Interviewer: The target is the molybdopterin synthase sulfur carrier subunit from the TACK group, with this sequence: MPKLAKVKVVFPSVIANVTAGEREIEVSASTLREVIDRLVAKYGDAIRDRIFDSSGNLRKLLNFYVNGKNVSFLKQLETQLKDGDKILILPTVSGG

The starting binder is a nanobody: EVQLVESGGGLVQAGGSLRLSCAASGFISNPLGDGWYRQAPGKQRVVVASIYSGGTTYYANSVKGRFTISRDNAKNTVYLQMNSLKPEDTAVYYCARDLQEGTYLDASWGQGTQVTVSS

This is the structural model for those sequences.
Amino acid sequence: MPKLAKVKVVFPSVIANVTAGEREIEVSASTLREVIDRLVAKYGDAIRDRIFDSSGNLRKLLNFYVNGKNVSFLKQLETQLKDGDKILILPTVSGG
Amino acid sequence: EVQLVESGGGLVQAGGSLRLSCAASGFISNPLGDGWYRQAPGKQRVVVASIYSGGTTYYANSVKGRFTISRDNAKNTVYLQMNSLKPEDTAVYYCARDLQEGTYLDASWGQGTQVTVSS
Repeated sequence: MPKLAKVKVVFPSVIANVTAGEREIEVSASTLREVIDRLVAKYGDAIRDRIFDSSGNLRKLLNFYVNGKNVSFLKQLETQLKDGDKILILPTVSGG
Repeated sequence: EVQLVESGGGLVQAGGSLRLSCAASGFISNPLGDGWYRQAPGKQRVVVASIYSGGTTYYANSVKGRFTISRDNAKNTVYLQMNSLKPEDTAVYYCARDLQEGTYLDASWGQGTQVTVSS
């Protein structure tokens, strides 16, 4: 059994309509992928559609940070988590 | 407390089929759904299929068309029908039940059942 970590997920206001206005939630999971699995179980396919494209890759609309580091510099969905980690989801800043 | 027990794993030749069962016991006040995950040696555990409390399903691309998740609420049991098995399906398969306690999202996990697909 992979070790579960108790982490906090902080949502951006731009997805408030798919998180029922919740700004944060606590999750028990081992990897970022599993955190997202827990979120989809709670909030439904609407949050999945905001996070993933049709191929199952992370969309460019949101950025995920684990303790301040963008997961693009880590292992993306396979990034391992530790107890007390904070996952911050931020919108991608567009030039337009 | 919920306890999850997987069964139905084993050794099967490529092209064969297996049906995994996940029997749940105990009480959950706010269940969100159930899923099957697998972990191959040296790899991370990944979702294979999920069935949510509203009935919607999800499948990983590698198993679409071959695997089917289903739930029997009367028996409190979740199944994974695995057809057209391939050697890359070899893994320990875990079931998980998603739940929420207050603002805290968690999952209960079984101990796993080995599936080995020989070529």

Where do they meet?

Designer: The nanobody covers a target helix bearing E34, R38, A41 and K42, and the neighbouring strand from I25 to S28. Its CDR3 loop reaches both, CDR2 lies toward target D45 and R48, and CDR1 and the framework also touch the helix. Numbering is sequential along each chain and follows no antibody scheme. All structures and binding effects here are computed, with no experimental measurements behind them.

Interviewer: Each step is compared with the parent, the best design so far. What does T to R at binder position 56 do?

Designer: It is predicted to strengthen binding. The threonine, in CDR2, only grazes target D45, whereas arginine forms a salt bridge with it. A long, positively charged side chain probably suits this acidic spot. R56 is carried forward.

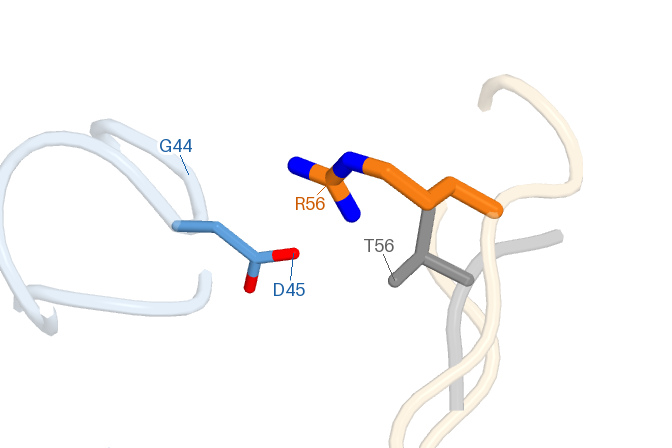
T to R at position 56 beside target G44 and D45, with the old side chain gray, the new one orange and target residues blue. These views use one predicted model apiece and draw its polar contacts as dashes; the text follows the consensus of the predictions, so the two can differ.

Interviewer: And S to R at position 53, in the same loop?

Designer: Predicted affinity increases, and R53 joins the parent. Neither serine nor arginine keeps a steady contact with the target, so the contacts don't explain the gain.

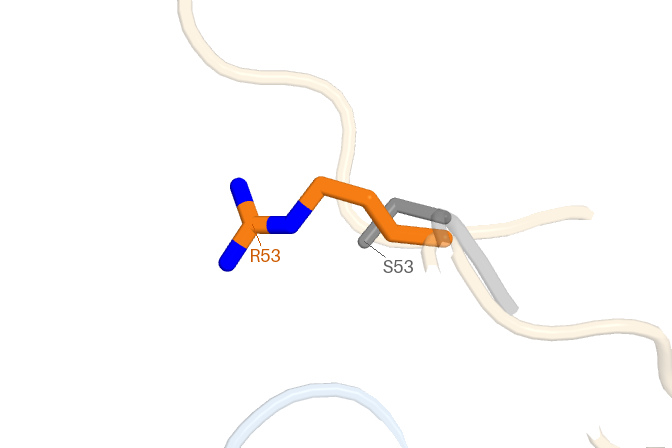
S to R at position 53, with no target residue close enough to be drawn.

Interviewer: In CDR3, what about Q to D at position 100?

Designer: The modelled interaction gets much weaker. Glutamine hydrogen-bonds to target K42 and rests against it, while the aspartate variant cannot be placed reliably. A negative charge might seem ideal beside lysine, but aspartate is shorter and may be unable to reproduce that arrangement. The parent keeps Q100.

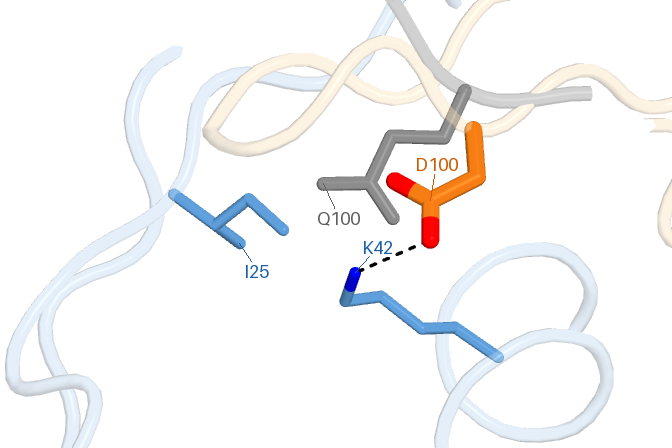
Q to D at position 100, with target I25 and K42.

Interviewer: How does D to A at position 98 fare?

Designer: Predicted affinity decreases sharply, so D98 stays. This CDR3 aspartate makes a salt bridge with target R38 and touches A41. With alanine, no dependable binding arrangement emerges. The likely cause is removal of the carboxylate that balances the arginine's charge.

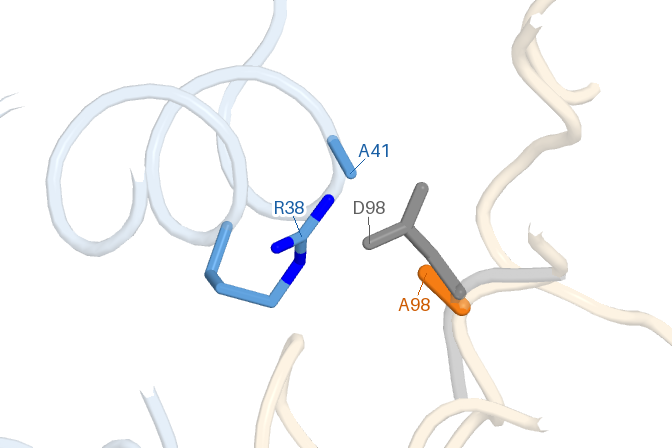
D to A at position 98, laid onto the parent's pose, with target R38 and A41.

Interviewer: What follows from Y to T at position 104?

Designer: Predicted binding is about the same, and the parent is retained. The CDR3 tyrosine lies against target K6, E26 and S28. Threonine instead touches E26 and V27 and hydrogen-bonds to E26. That polar contact may make up for the lost ring.

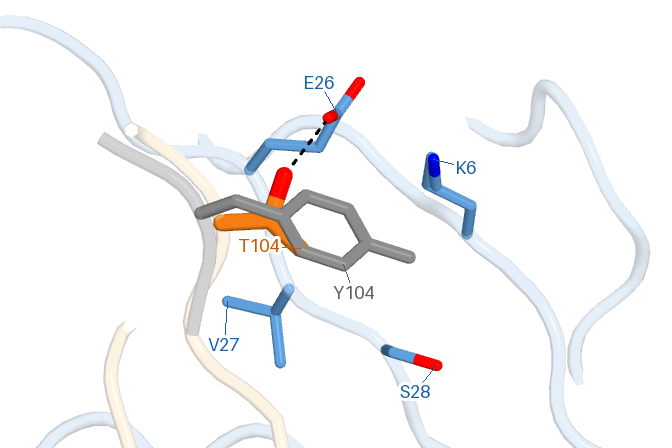
Y to T at position 104, with target K6, E26, V27 and S28.

Interviewer: And next door, L to Q at position 105?

Designer: That replacement is predicted to weaken binding greatly, and it is dropped. Leucine nestles between strand and helix, against target I25, V27, R38, L39 and K42, while its backbone hydrogen-bonds to the backbone of E26 and S28. The glutamine variant has no trustworthy pose. Its polar amide is probably a poor match for a pocket lined largely with hydrocarbon.

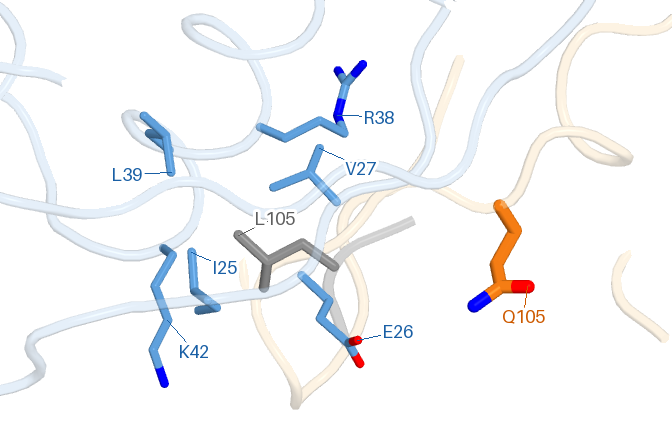
L to Q at position 105, laid onto the parent's pose, with target I25, E26, V27, R38, L39 and K42.

Interviewer: What happens with L to F at position 99?

Designer: The modelled interaction gets stronger, and F99 is carried forward. Neither residue has a lasting target contact from this CDR3 position. Elsewhere, binder Q44 gains a hydrogen bond to target Q80, and binder D98 now packs against target R38. The ring might help shape the loop, though that is only an inference.

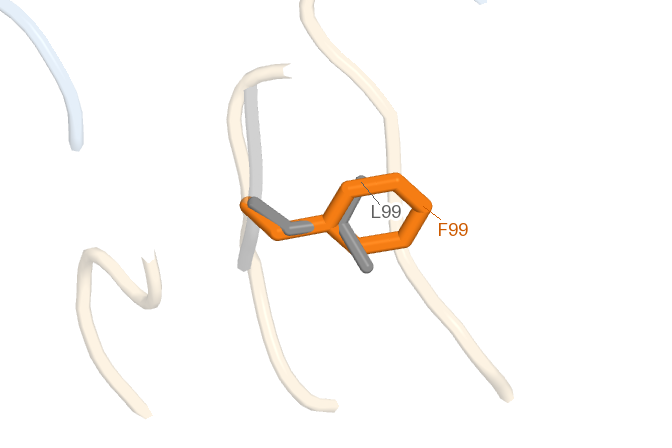
L to F at position 99, with no target residue near enough to be drawn.

Interviewer: What about L to T at position 105?

Designer: Predicted affinity decreases steeply, so leucine remains. Threonine preserves the backbone hydrogen bonds to target E26 and S28, but of the pocket residues it touches only R38. Binder Y104 also loses contact with target S28. Backbone pairing alone appears insufficient: together with the glutamine result, this suggests a need for both size and hydrophobicity.

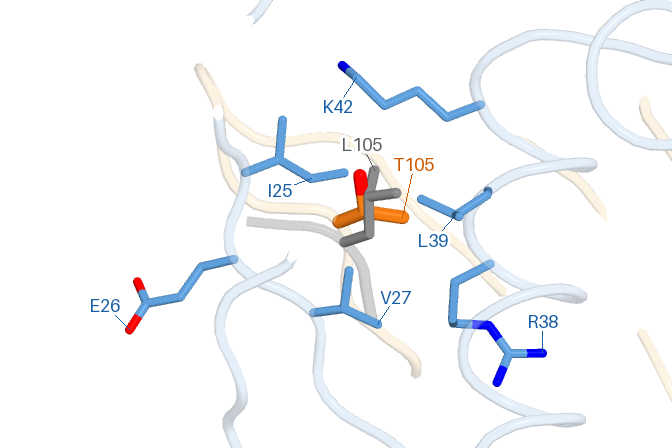
L to T at position 105, with target I25, E26, V27, R38, L39 and K42.

Interviewer: How does Y to W at position 104 compare?

Designer: The modelled interaction is essentially unchanged, and the parent stands. Tryptophan covers target K6, E26 and V27, and hydrogen-bonds to S28, which tyrosine leaned against. Elsewhere, gains include a hydrogen bond from binder T103 to target E26, and losses include one from binder D106 to target S28. These exchanges may roughly cancel.

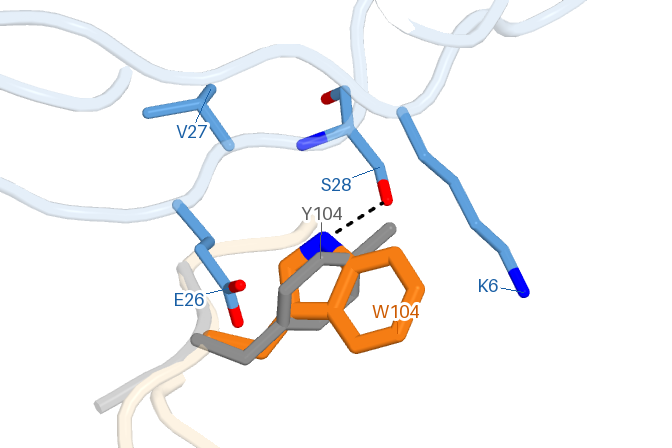
Y to W at position 104, with target K6, E26, V27 and S28.

Interviewer: Back in CDR2, what does Y to N at position 52 do?

Designer: It is predicted to weaken binding severely. In the parent, tyrosine lies on target V40 and A41 and hydrogen-bonds to R48. With asparagine, the binder's placement becomes uncertain. A small amide can make hydrogen bonds, but presumably cannot cover that nonpolar patch and reach the arginine. Y52 is kept.

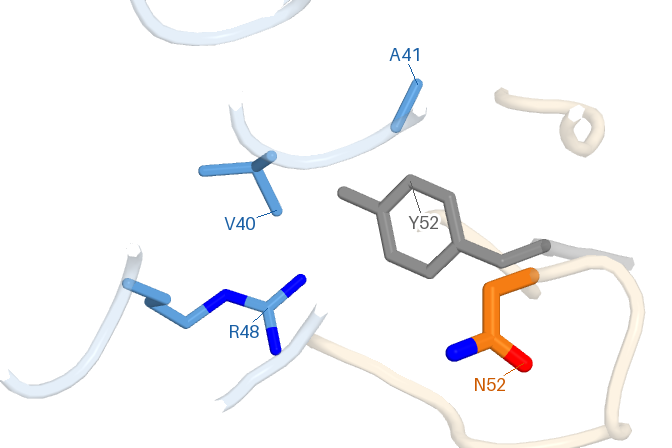
Y to N at position 52, with target V40, A41 and R48.

Interviewer: And Y to M at position 104?

Designer: Predicted affinity increases, making this the new parent. Methionine keeps tyrosine's contacts with target K6, E26 and S28 and adds V27. Binder T103 gains a hydrogen bond to target E26, while binder Q44 loses its bond to target Q80. Touching V27 can't be the whole reason, since threonine and tryptophan do that too. Perhaps the flexible chain follows the strand surface more closely.

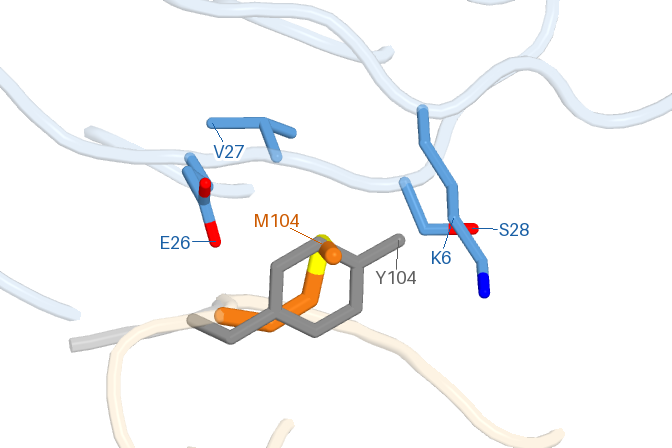
Y to M at position 104, with target K6, E26, V27 and S28.

Interviewer: What comes of D to W at position 98?

Designer: The modelled interaction gets far weaker, and the replacement is set aside. Tryptophan leans on target R38, but the salt bridge and the A41 contact disappear. Other contacts rearrange, with binder Y52 hydrogen-bonding to target D37 instead of R48. Extra surface apparently cannot substitute for the charge pair.

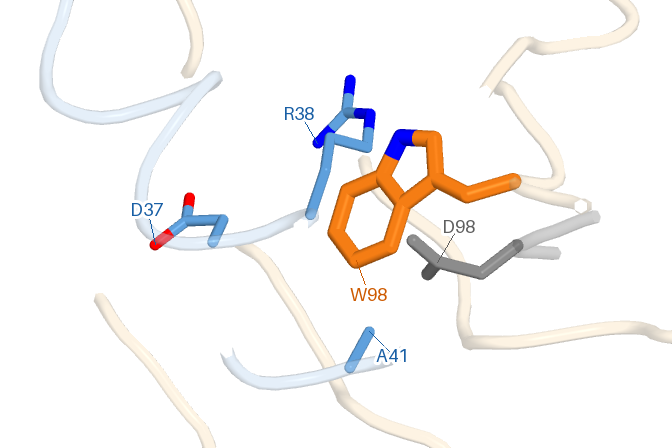
D to W at position 98, with target D37, R38 and A41.

Interviewer: How about A to Y at position 107?

Designer: This step brings a large decrease in predicted affinity, so A107 stays. The CDR3 alanine sits against target R38. Tyrosine touches R38 and also target L4, but the binder shifts. Its framework loses the hydrogen bond from Y37 to target R38 and the salt bridge from R45 to target E34. The original pose probably has too little room for the ring.

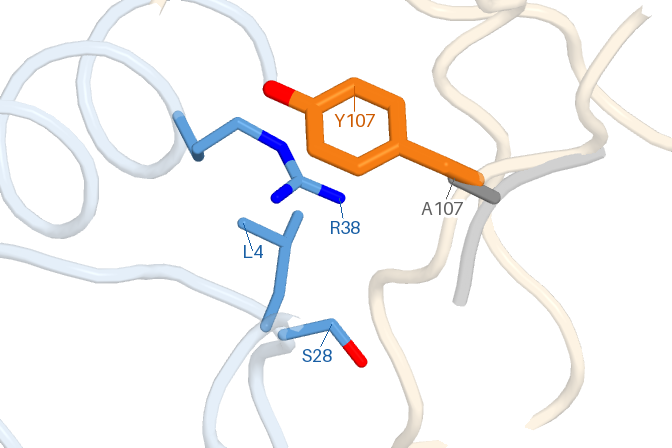
A to Y at position 107, with the old binder laid onto the new pose beside target L4, S28 and R38.

Interviewer: What does Y to L at position 58 do?

Designer: Predicted affinity hardly moves, and the parent is kept. Leucine in this CDR2 position rests against target R48, as tyrosine does, so a ring seems unnecessary. Binder Y52 loses its hydrogen bond to R48 at no evident cost, which suggests that Y52 matters more for its packing.

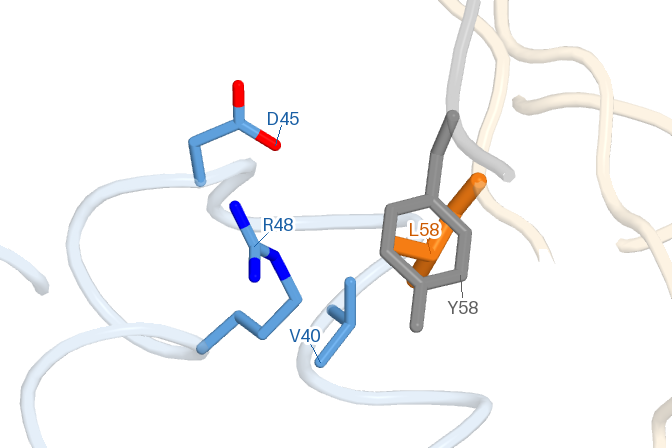
Y to L at position 58, with target V40, D45 and R48.

Interviewer: And D to L at position 98?

Designer: Binding is predicted to weaken greatly, so aspartate remains. Leucine touches target R38 and A41 but cannot form the salt bridge, and binder A107 loses contact with R38. Leucine branches much as aspartate does, so this result, alongside alanine and tryptophan, points to charge as the important feature.

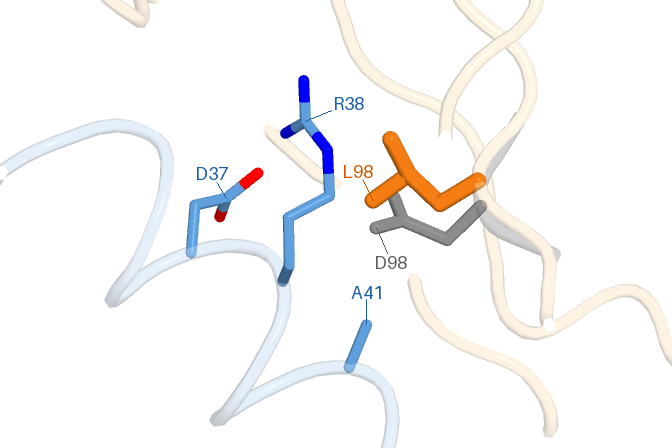
D to L at position 98, with target D37, R38 and A41.

Interviewer: What about Y to F at position 58?

Designer: The modelled interaction holds about level, and Y58 stays. Phenylalanine lacks the hydroxyl but maintains the contact with target R48. As with leucine, a nonpolar surface beside the arginine appears to be enough.

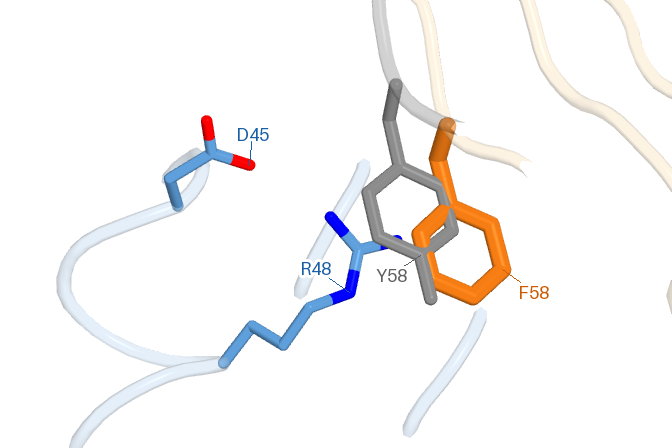
Y to F at position 58, with target D45 and R48.

Interviewer: How does D to Y at position 106 fare?

Designer: There is little change in predicted affinity, and the parent stands. The CDR3 aspartate rests against target S28, while tyrosine only brushes S28 and R38. Binder T103 gains a backbone hydrogen bond with target E26. Neither side chain at 106 seems to contribute much.

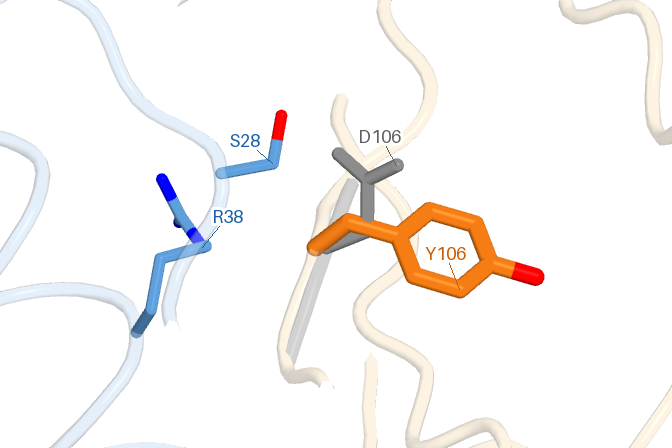
D to Y at position 106, with target S28 and R38.

Interviewer: Which design ranks best overall?

Designer: The one combining T to R at position 56, S to R at position 53, L to F at position 99 and Y to M at position 104. Its modelled interaction is far stronger than the starting design's, and its interface is predicted with confidence.

Its sequence is: EVQLVESGGGLVQAGGSLRLSCAASGFISNPLGDGWYRQAPGKQRVVVASIYRGGRTYYANSVKGRFTISRDNAKNTVYLQMNSLKPEDTAVYYCARDFQEGTMLDASWGQGTQVTVSS

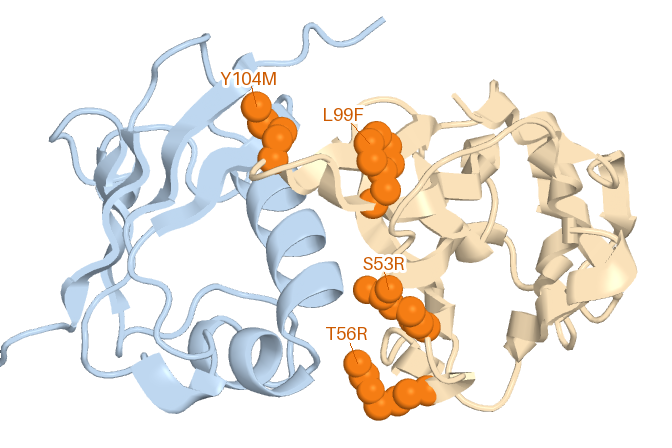
The whole final complex, with the target pale blue, the binder pale orange and the side chains that differ from the start as orange spheres.

Interviewer: So what does this target want from a binder?

Designer: The predictions favor a CDR3 that pairs its backbone with the target strand and places a hydrophobic leucine, at 105, between strand and helix. Along the helix, they favor aspartate at 98 for target R38, glutamine at 100 for K42, and tyrosine at 52 over A41. Arginine at 56 complements target D45, and methionine is the best of the residues tried at 104. Arginine at 53 and phenylalanine at 99 are favored without steady contacts of their own, while positions 58 and 106 tolerate the replacements tried.

The predictions argue against nonpolar residues at 98, polar ones at 105, the shorter aspartate at 100 and the small asparagine at 52. They also favor keeping 107 small, which appears to preserve the pose in which framework Y37 and R45 engage target R38 and E34.